The target is a bacterial DUF2442 domain-containing protein.

Target sequence: MKLIEVTPLDNHCLLLRTEDGRSGQFDVKPYLEYEAFQSLKSQSVFEQVYNGGYFIEWPCGADLSADTLLARWVPEPNVLESATTPETSSRAHL

Starting minibinder sequence: NPSNEHRVRVGDYFVELRRLSEDRWLLSLKDENGFVLLAFEYPTESEAGSDMRLMRKMVKRALAQ

The two are predicted to dock like this:
Amino acid sequence: MKLIEVTPLDNHCLLLRTEDGRSGQFDVKPYLEYEAFQSLKSQSVFEQVYNGGYFIEWPCGADLSADTLLARWVPEPNVLESATTPETSSRAHL
Amino acid sequence: NPSNEHRVRVGDYFVELRRLSEDRWLLSLKDENGFVLLAFEYPTESEAGSDMRLMRKMVKRALAQ
């Protein structure tokens, strides 16, 4: 499954979106104990994640397959209530 | 359809994943002129995508030497 979006968050989580429209979060914190991932403790390094579609990688050489991410991610349910309640949305002419 | 083809660059080379049919996925290593240096066919996207990662890593290591 191809990743179409990879967004680094402040808590060392990645917000992921798949080509088939699923979304979810992956917690990178357990990986920070491995030598190859230790530089990701810096938020500025963590934010430099590259989306390869079927993998992600960082400039330090740490990488994870899309299959690993999707096997262990927490799928995000759609927000049942919008953060913005559509006030009687009318497509008024502009 | 963008979902039928995915390409990643590594130096002057490209690693390309292309869907040929429902159960046929082609992974290619191409040079800057589009010449195919290596090609492998897989029955699933997952297998092809896994090897796309590995192929890119191998080429990246070879170019760093």

However plausible they seem, the structures and binding outcomes here are all computed predictions, not measurements.

With the starting binder as the working design, what do the substitutions S3Y, E45W and R56K do to affinity?

Result: They greatly reduce predicted affinity and are dropped. In the working design, binder Glu45 rests against and hydrogen-bonds to target Tyr54, while binder Arg56 lies on target Phe55 and forms a salt bridge with Glu57. Binder Ser3 only grazes target Glu19. The mutant cannot be placed reliably on the target. A bulky tryptophan may crowd Tyr54, but its effect is not isolated.

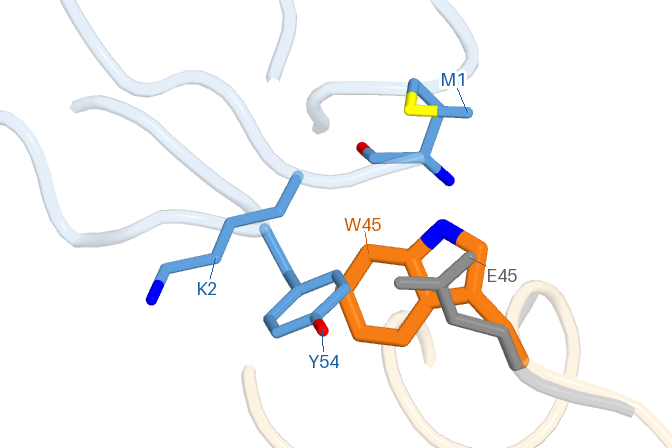
E45W laid onto the earlier pose, with the old side chain gray, the new one orange, and target Met1, Lys2 and Tyr54 blue. Dashes in these pictures mark polar contacts in a single prediction; some don't hold up in repeat predictions, and the text doesn't count them.

Is the E22K/S46R mutant worse at binding than the working design?

Result: Yes, it is predicted to be far worse, so the working design stays. Binder Glu22 sits in a loop with no lasting target contact, while Ser46, in the binder's helix, hydrogen-bonds to target Asp67. Arginine would seem a natural partner for that acid, yet no dependable complex emerges. The contacts do not explain the loss.

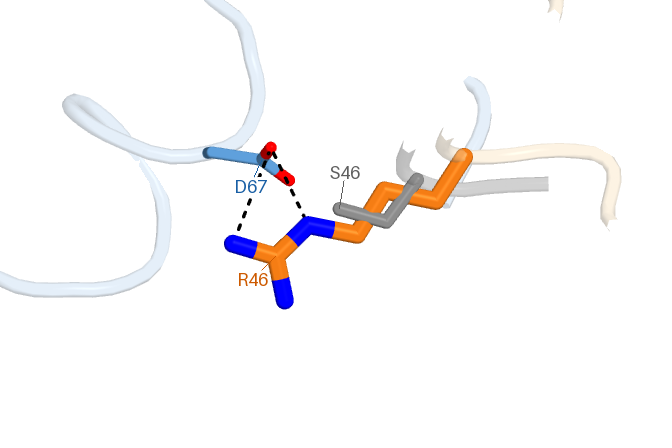
S46R beside target Asp67.

How do E5H and R56L alter the way the binder recognises the target?

Result: Modelled recognition worsens sharply, and neither is kept. Glu5, on the binder's first strand, only brushes target Lys2. Leucine at binder position 56 could in principle cover target Phe55, but it cannot replace arginine's charge pairing with Glu57. That may contribute, though the mutant's position is too uncertain to tell.

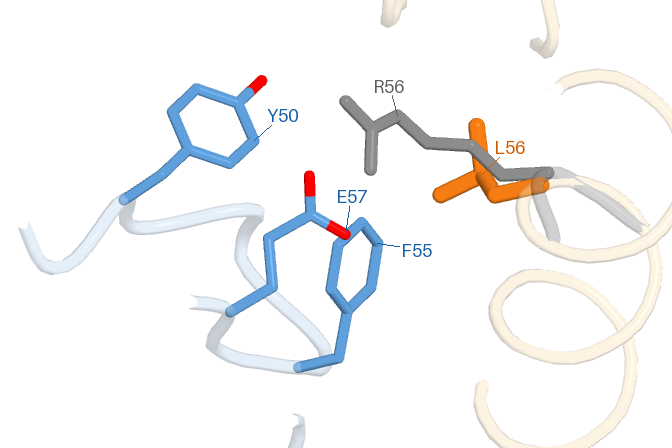
R56L overlaid on the earlier pose, with target Tyr50, Phe55 and Glu57.

What consequence would you predict for target engagement from L17F and K57S?

Result: Probably much weaker engagement, according to the prediction, so both are discarded. Leu17, on the binder's second strand, touches target Tyr54, and binder Lys57 makes a salt bridge with target Asp63. Phenylalanine may be too large for the site, and serine is short and uncharged, but there is no trustworthy complex in which to check either idea.

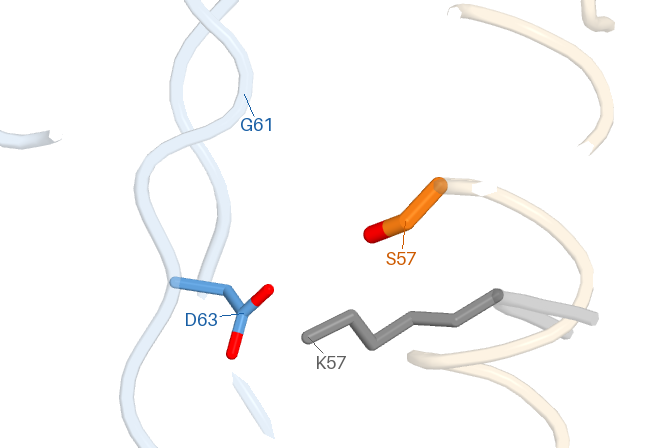
K57S with target Gly61 and Asp63.

What do H6M, Y42F and P43S do to affinity for the target?

Result: They lower computed affinity steeply and are set aside. Of these binder residues, only His6 has steady target contacts: it lies against Lys2 and Tyr54 and hydrogen-bonds to Lys2 and the Gly52 backbone. Methionine cannot reproduce histidine's side-chain hydrogen bonding, which may be why the mutant finds no clear binding position.

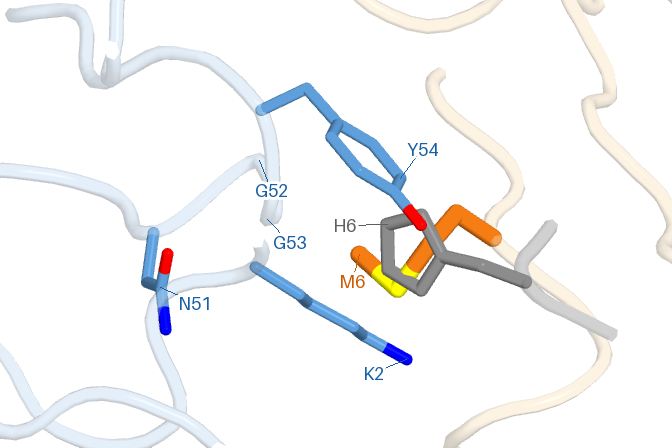
H6M among target Lys2, Gly52 and Tyr54.

Does the L17H/E45A mutant bind less well than the working design?

Result: Yes, it is expected to bind far less well and is not retained. Binder Leu17 and Glu45 both touch target Tyr54. Histidine makes the first more polar, and alanine removes the second's reach and hydrogen bond. The mutant's placement is unresolved, but poorer enclosure of that tyrosine is a reasonable inference.

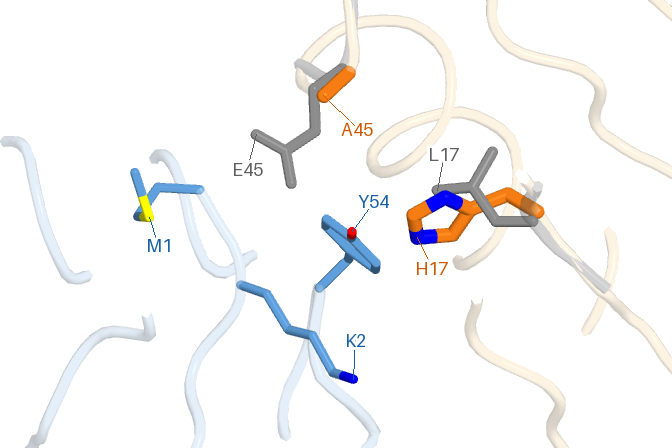
E45A and L17H on the earlier pose, with target Met1, Lys2 and Tyr54.

How do S3Y, E45Y and G49E affect recognition of the target?

Result: Predicted recognition becomes much poorer, and the working design stands. Gly49, in the binder's helix, lightly touches target Tyr54, so a glutamate there may lack room. Tyrosine also replaces binder Glu45, a hydrogen-bond partner of the same target residue. Crowding is plausible, although no convincing bound arrangement is available to show it.

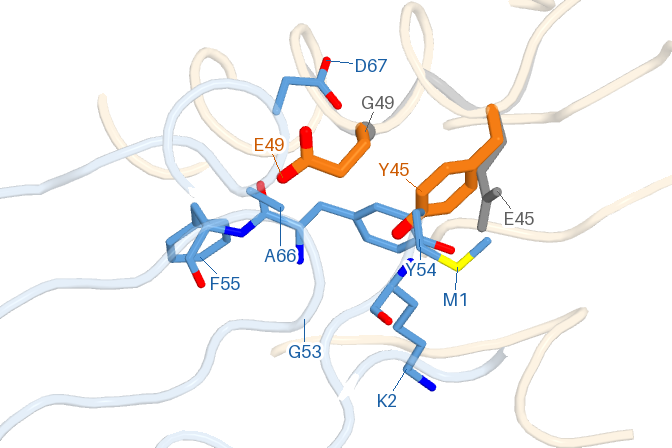
E45Y and G49E on the earlier pose, with target residues including Tyr54, Phe55 and Asp67.

What would you expect S3N, S46H and G49V to do to target engagement?

Result: Engagement is predicted to be far weaker, and none is carried forward. The binder loses Ser46, its hydrogen-bond partner for target Asp67, and gains a branched side chain at position 49, near target Tyr54. The added bulk might hold the helix away, but the new contacts cannot be assigned with confidence.

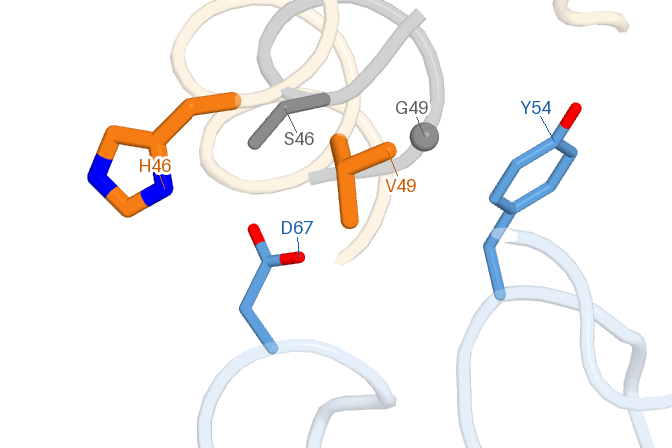
S46H and G49V with target Tyr54 and Asp67.

What happens to affinity with S3E and H6M?

Result: Predicted affinity falls a long way, so both are dropped. Glutamate at binder position 3 could repel target Glu19, while methionine again removes the polar ring of binder His6 from beside target Lys2 and Gly52. No reliable complex results. The repeat casts suspicion on H6M, although it comes with other substitutions each time.

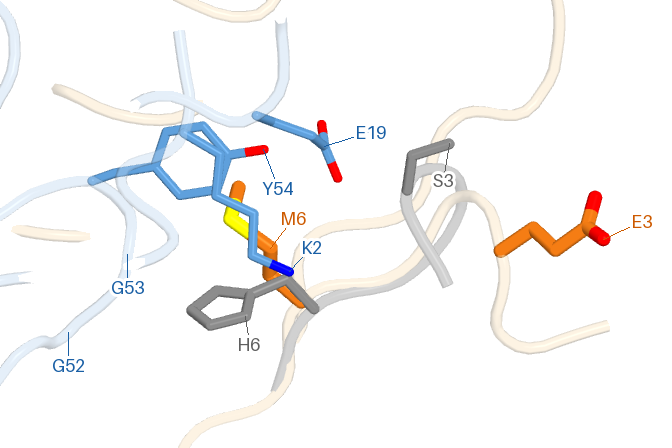
H6M and S3E on the earlier pose, with target Lys2, Glu19, Gly52 and Tyr54.

Is the S3H/R56H/K57D mutant a poorer binder than the working design?

Result: No, their predicted binding is comparable, and the working design is unchanged. Binder His56 still lies on target Phe55 but lacks the salt bridge to Glu57. Binder Asp57 puts a negative charge near target Asp63, replacing an attraction, and binder His3 makes no lasting contact. Meanwhile, binder Val8 gains contact with target Tyr50. That may compensate, or these salt bridges may matter less than they appear to.

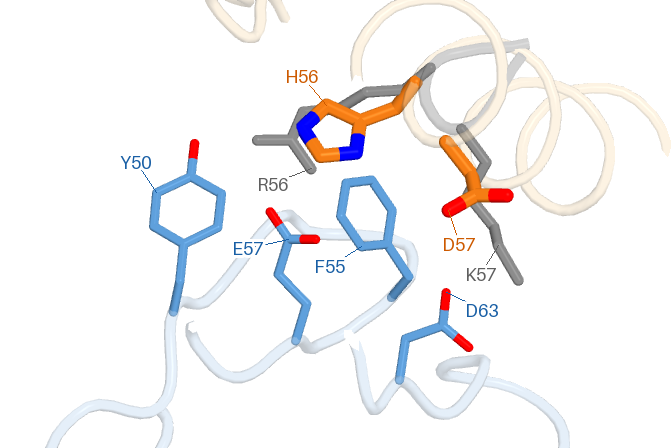
R56H and K57D with target Tyr50, Phe55, Glu57 and Asp63.

How do V8I, R56E and K60L change the binder's recognition of the target?

Result: Computed recognition deteriorates greatly, and the mutant is discarded. Binder Arg56 and Lys60 both pair with target Glu57; the mutant removes those positive charges and adds an acid. It also enlarges binder Val8, which sits against target Gly52. Repulsion or crowding could account for the lack of a well-defined complex.

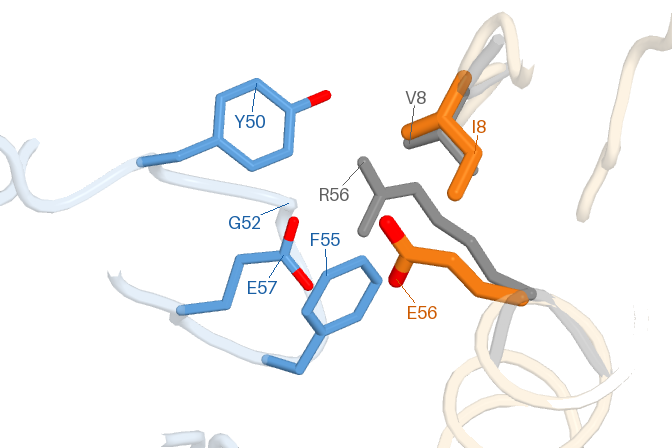
R56E and V8I on the earlier pose, with target Tyr50, Gly52, Phe55 and Glu57.

Can you predict the effect of L17F and R53V on target engagement?

Result: Much weaker engagement is expected, and neither is adopted. Arg53 reaches from the binder's helix across target Phe55 and Ser65 and forms a salt bridge with Asp63. Valine has neither that length nor that charge. The mutant has no credible placement, however, and L17F, near target Tyr54, may share the blame.

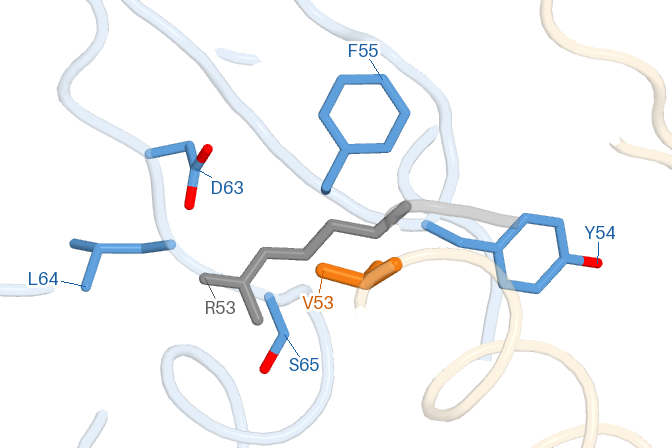
R53V with target Phe55, Asp63 and Ser65.

What do E5Q, E45S and K57E do to affinity?

Result: They cut modelled affinity heavily and are left behind. Binder Glu57 would face target Asp63, but an acid at that binder position is tolerated in the K57D mutant. Since binder Glu5 has little contact, shortening binder Glu45 beside target Tyr54 is perhaps the likelier cause. With the mutant's position uncertain, this remains an inference.

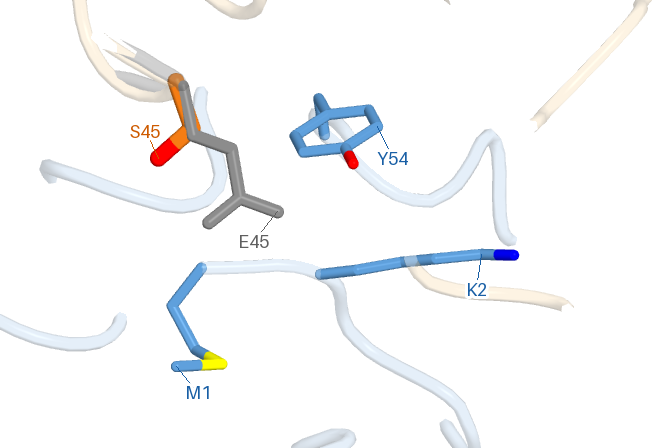
E45S on the earlier pose, with target Met1, Lys2 and Tyr54.

Is the R56Y/K60R mutant worse at binding than the working design?

Result: No, it is predicted to be far better and becomes the working design. Binder Tyr56 gives up arginine's salt bridge, but lies against both target Phe55 and Glu57 and hydrogen-bonds to the latter. Binder Arg60 preserves its position's salt bridge to target Glu57, adds packing there and hydrogen-bonds to the target's Pro59 backbone. A ring tipped with a hydroxyl seems well suited to this mixed aromatic and acidic patch, though both substitutions may contribute.

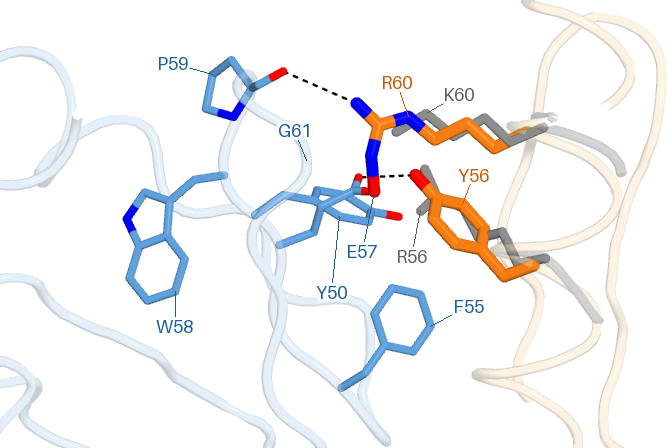
R56Y and K60R with target Phe55, Glu57 and Pro59.

How do P43S, Y56R and R60K alter recognition?

Result: Predicted recognition worsens, so the working design keeps Tyr56 and Arg60. Binder Arg56 regains its salt bridge to target Glu57 and touches Tyr50 and Phe55, but lacks tyrosine's packing on Glu57. Binder Lys60 retains only its salt bridge, and position 43 has no steady contact either way. The reversal suggests that close packing around target Glu57 adds something beyond charge pairing.

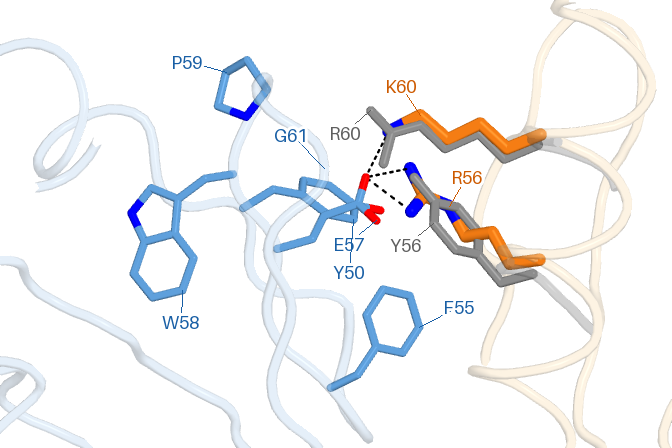
Y56R and R60K with target Tyr50, Phe55, Glu57 and Pro59.

What is the likely consequence of S3P, S46R and M52F for target engagement?

Result: Stronger engagement is predicted, and all three enter the working design. Where binder Met52 touches only target Tyr54, Phe52 contacts Phe55 as well. Binder Pro3 loses a backbone hydrogen bond that Ser3 now makes to target Glu19, and binder Arg46 trades serine's hydrogen bond for a glancing contact with target Asp67. The wider aromatic packing plausibly outweighs those losses, though M52F is not tested alone.

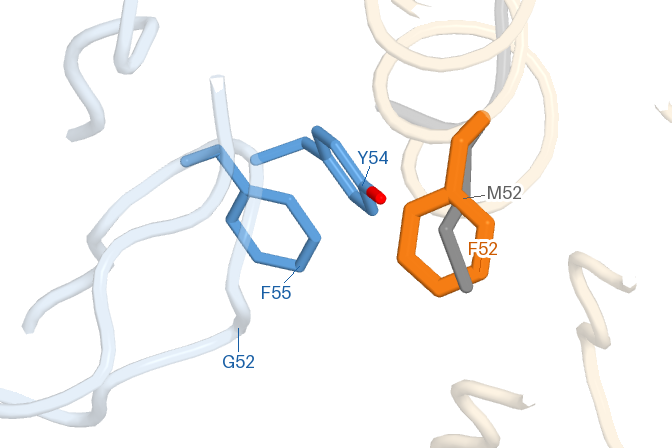
M52F with target Gly52, Tyr54 and Phe55.

What do H6N, E22K and R60K do to affinity for the target?

Result: They raise predicted affinity and are all carried forward. Like histidine, binder Asn6 touches target Lys2 and Tyr54 and hydrogen-bonds to the Gly52 backbone. Binder Lys60 maintains the packing and salt bridge with target Glu57, and binder Lys22 has no steady contact. A backbone hydrogen bond appears between binder Glu5 and target Lys2, perhaps because the smaller asparagine lets the strand settle. The working design now holds both E22K and S46R, which fare badly together in the starting binder, so their effect appears to depend on context.

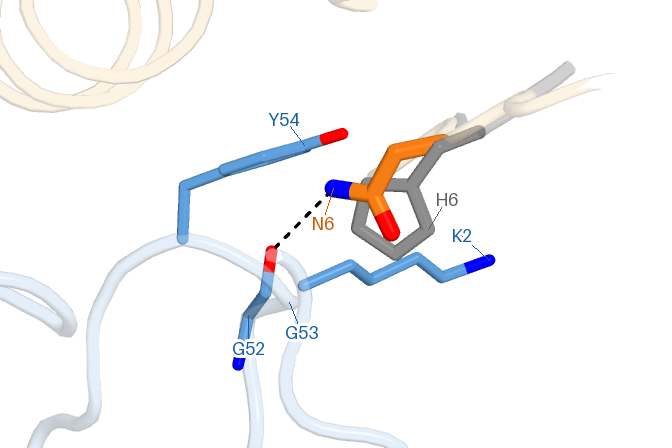
H6N with target Lys2, Gly52, Gly53 and Tyr54.

Does the E45D/F52Y/K57R mutant bind less well than the working design?

Result: Yes, its computed binding is far worse, and it is not kept. Each substitution looks conservative, yet the mutant cannot be positioned reliably. Binder Asp45 may be too short to reach target Tyr54, binder Tyr52 may bury a hydroxyl against target Tyr54 and Phe55, and binder Arg57 may meet target Asp63 differently. These possibilities cannot be separated.

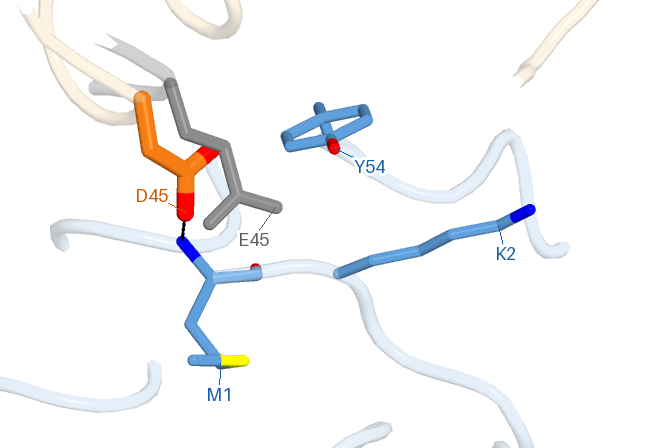
E45D with target Met1, Lys2 and Tyr54.

The best design overall carries S3P, H6N, E22K, S46R, M52F and R56Y. It is predicted to bind far better than the starting binder, and its interface is modelled with confidence.

Final sequence: NPPNENRVRVGDYFVELRRLSKDRWLLSLKDENGFVLLAFEYPTEREAGSDFRLMYKMVKRALAQ

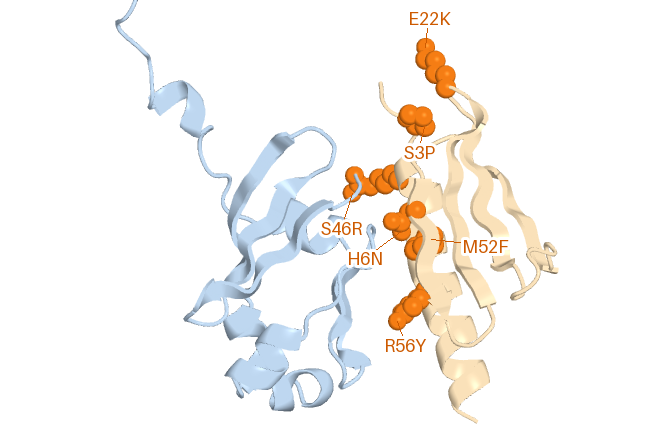
The whole final complex, with the target pale blue, the binder pale orange and side chains that differ from the start as orange spheres.

The predictions favor a binder that surrounds the target's Tyr54 and Phe55. On the binder's helix, that means phenylalanine at 52 to span both residues, tyrosine at 56 to cover Phe55 and hydrogen-bond to target Glu57, and glutamate at 45 to hold Tyr54, despite the nearby negative charge of target Glu19. On the binder's strands, it means a compact hydrogen-bonding residue such as Asn6 facing the target's Gly52 backbone, with modest hydrophobic side chains at Val8 and Leu17.

Around this core, the favored design meets target acids with positive charges: binder Arg53 and Lys57 pair with Asp63, lysine or arginine at 60 with Glu57, and, in the final complex, Arg46 with Asp67. Some of this pairing appears negotiable, notably at binder position 57.

The predictions argue against replacing binder Glu45, enlarging Gly49, shortening Arg53, putting methionine at 6, placing a ring at 17, or using leucine or glutamate at 56. Each warning comes from mutants with several substitutions, so the safest course is to preserve the close fit around the target's aromatic pair, where even conservative changes deserve caution.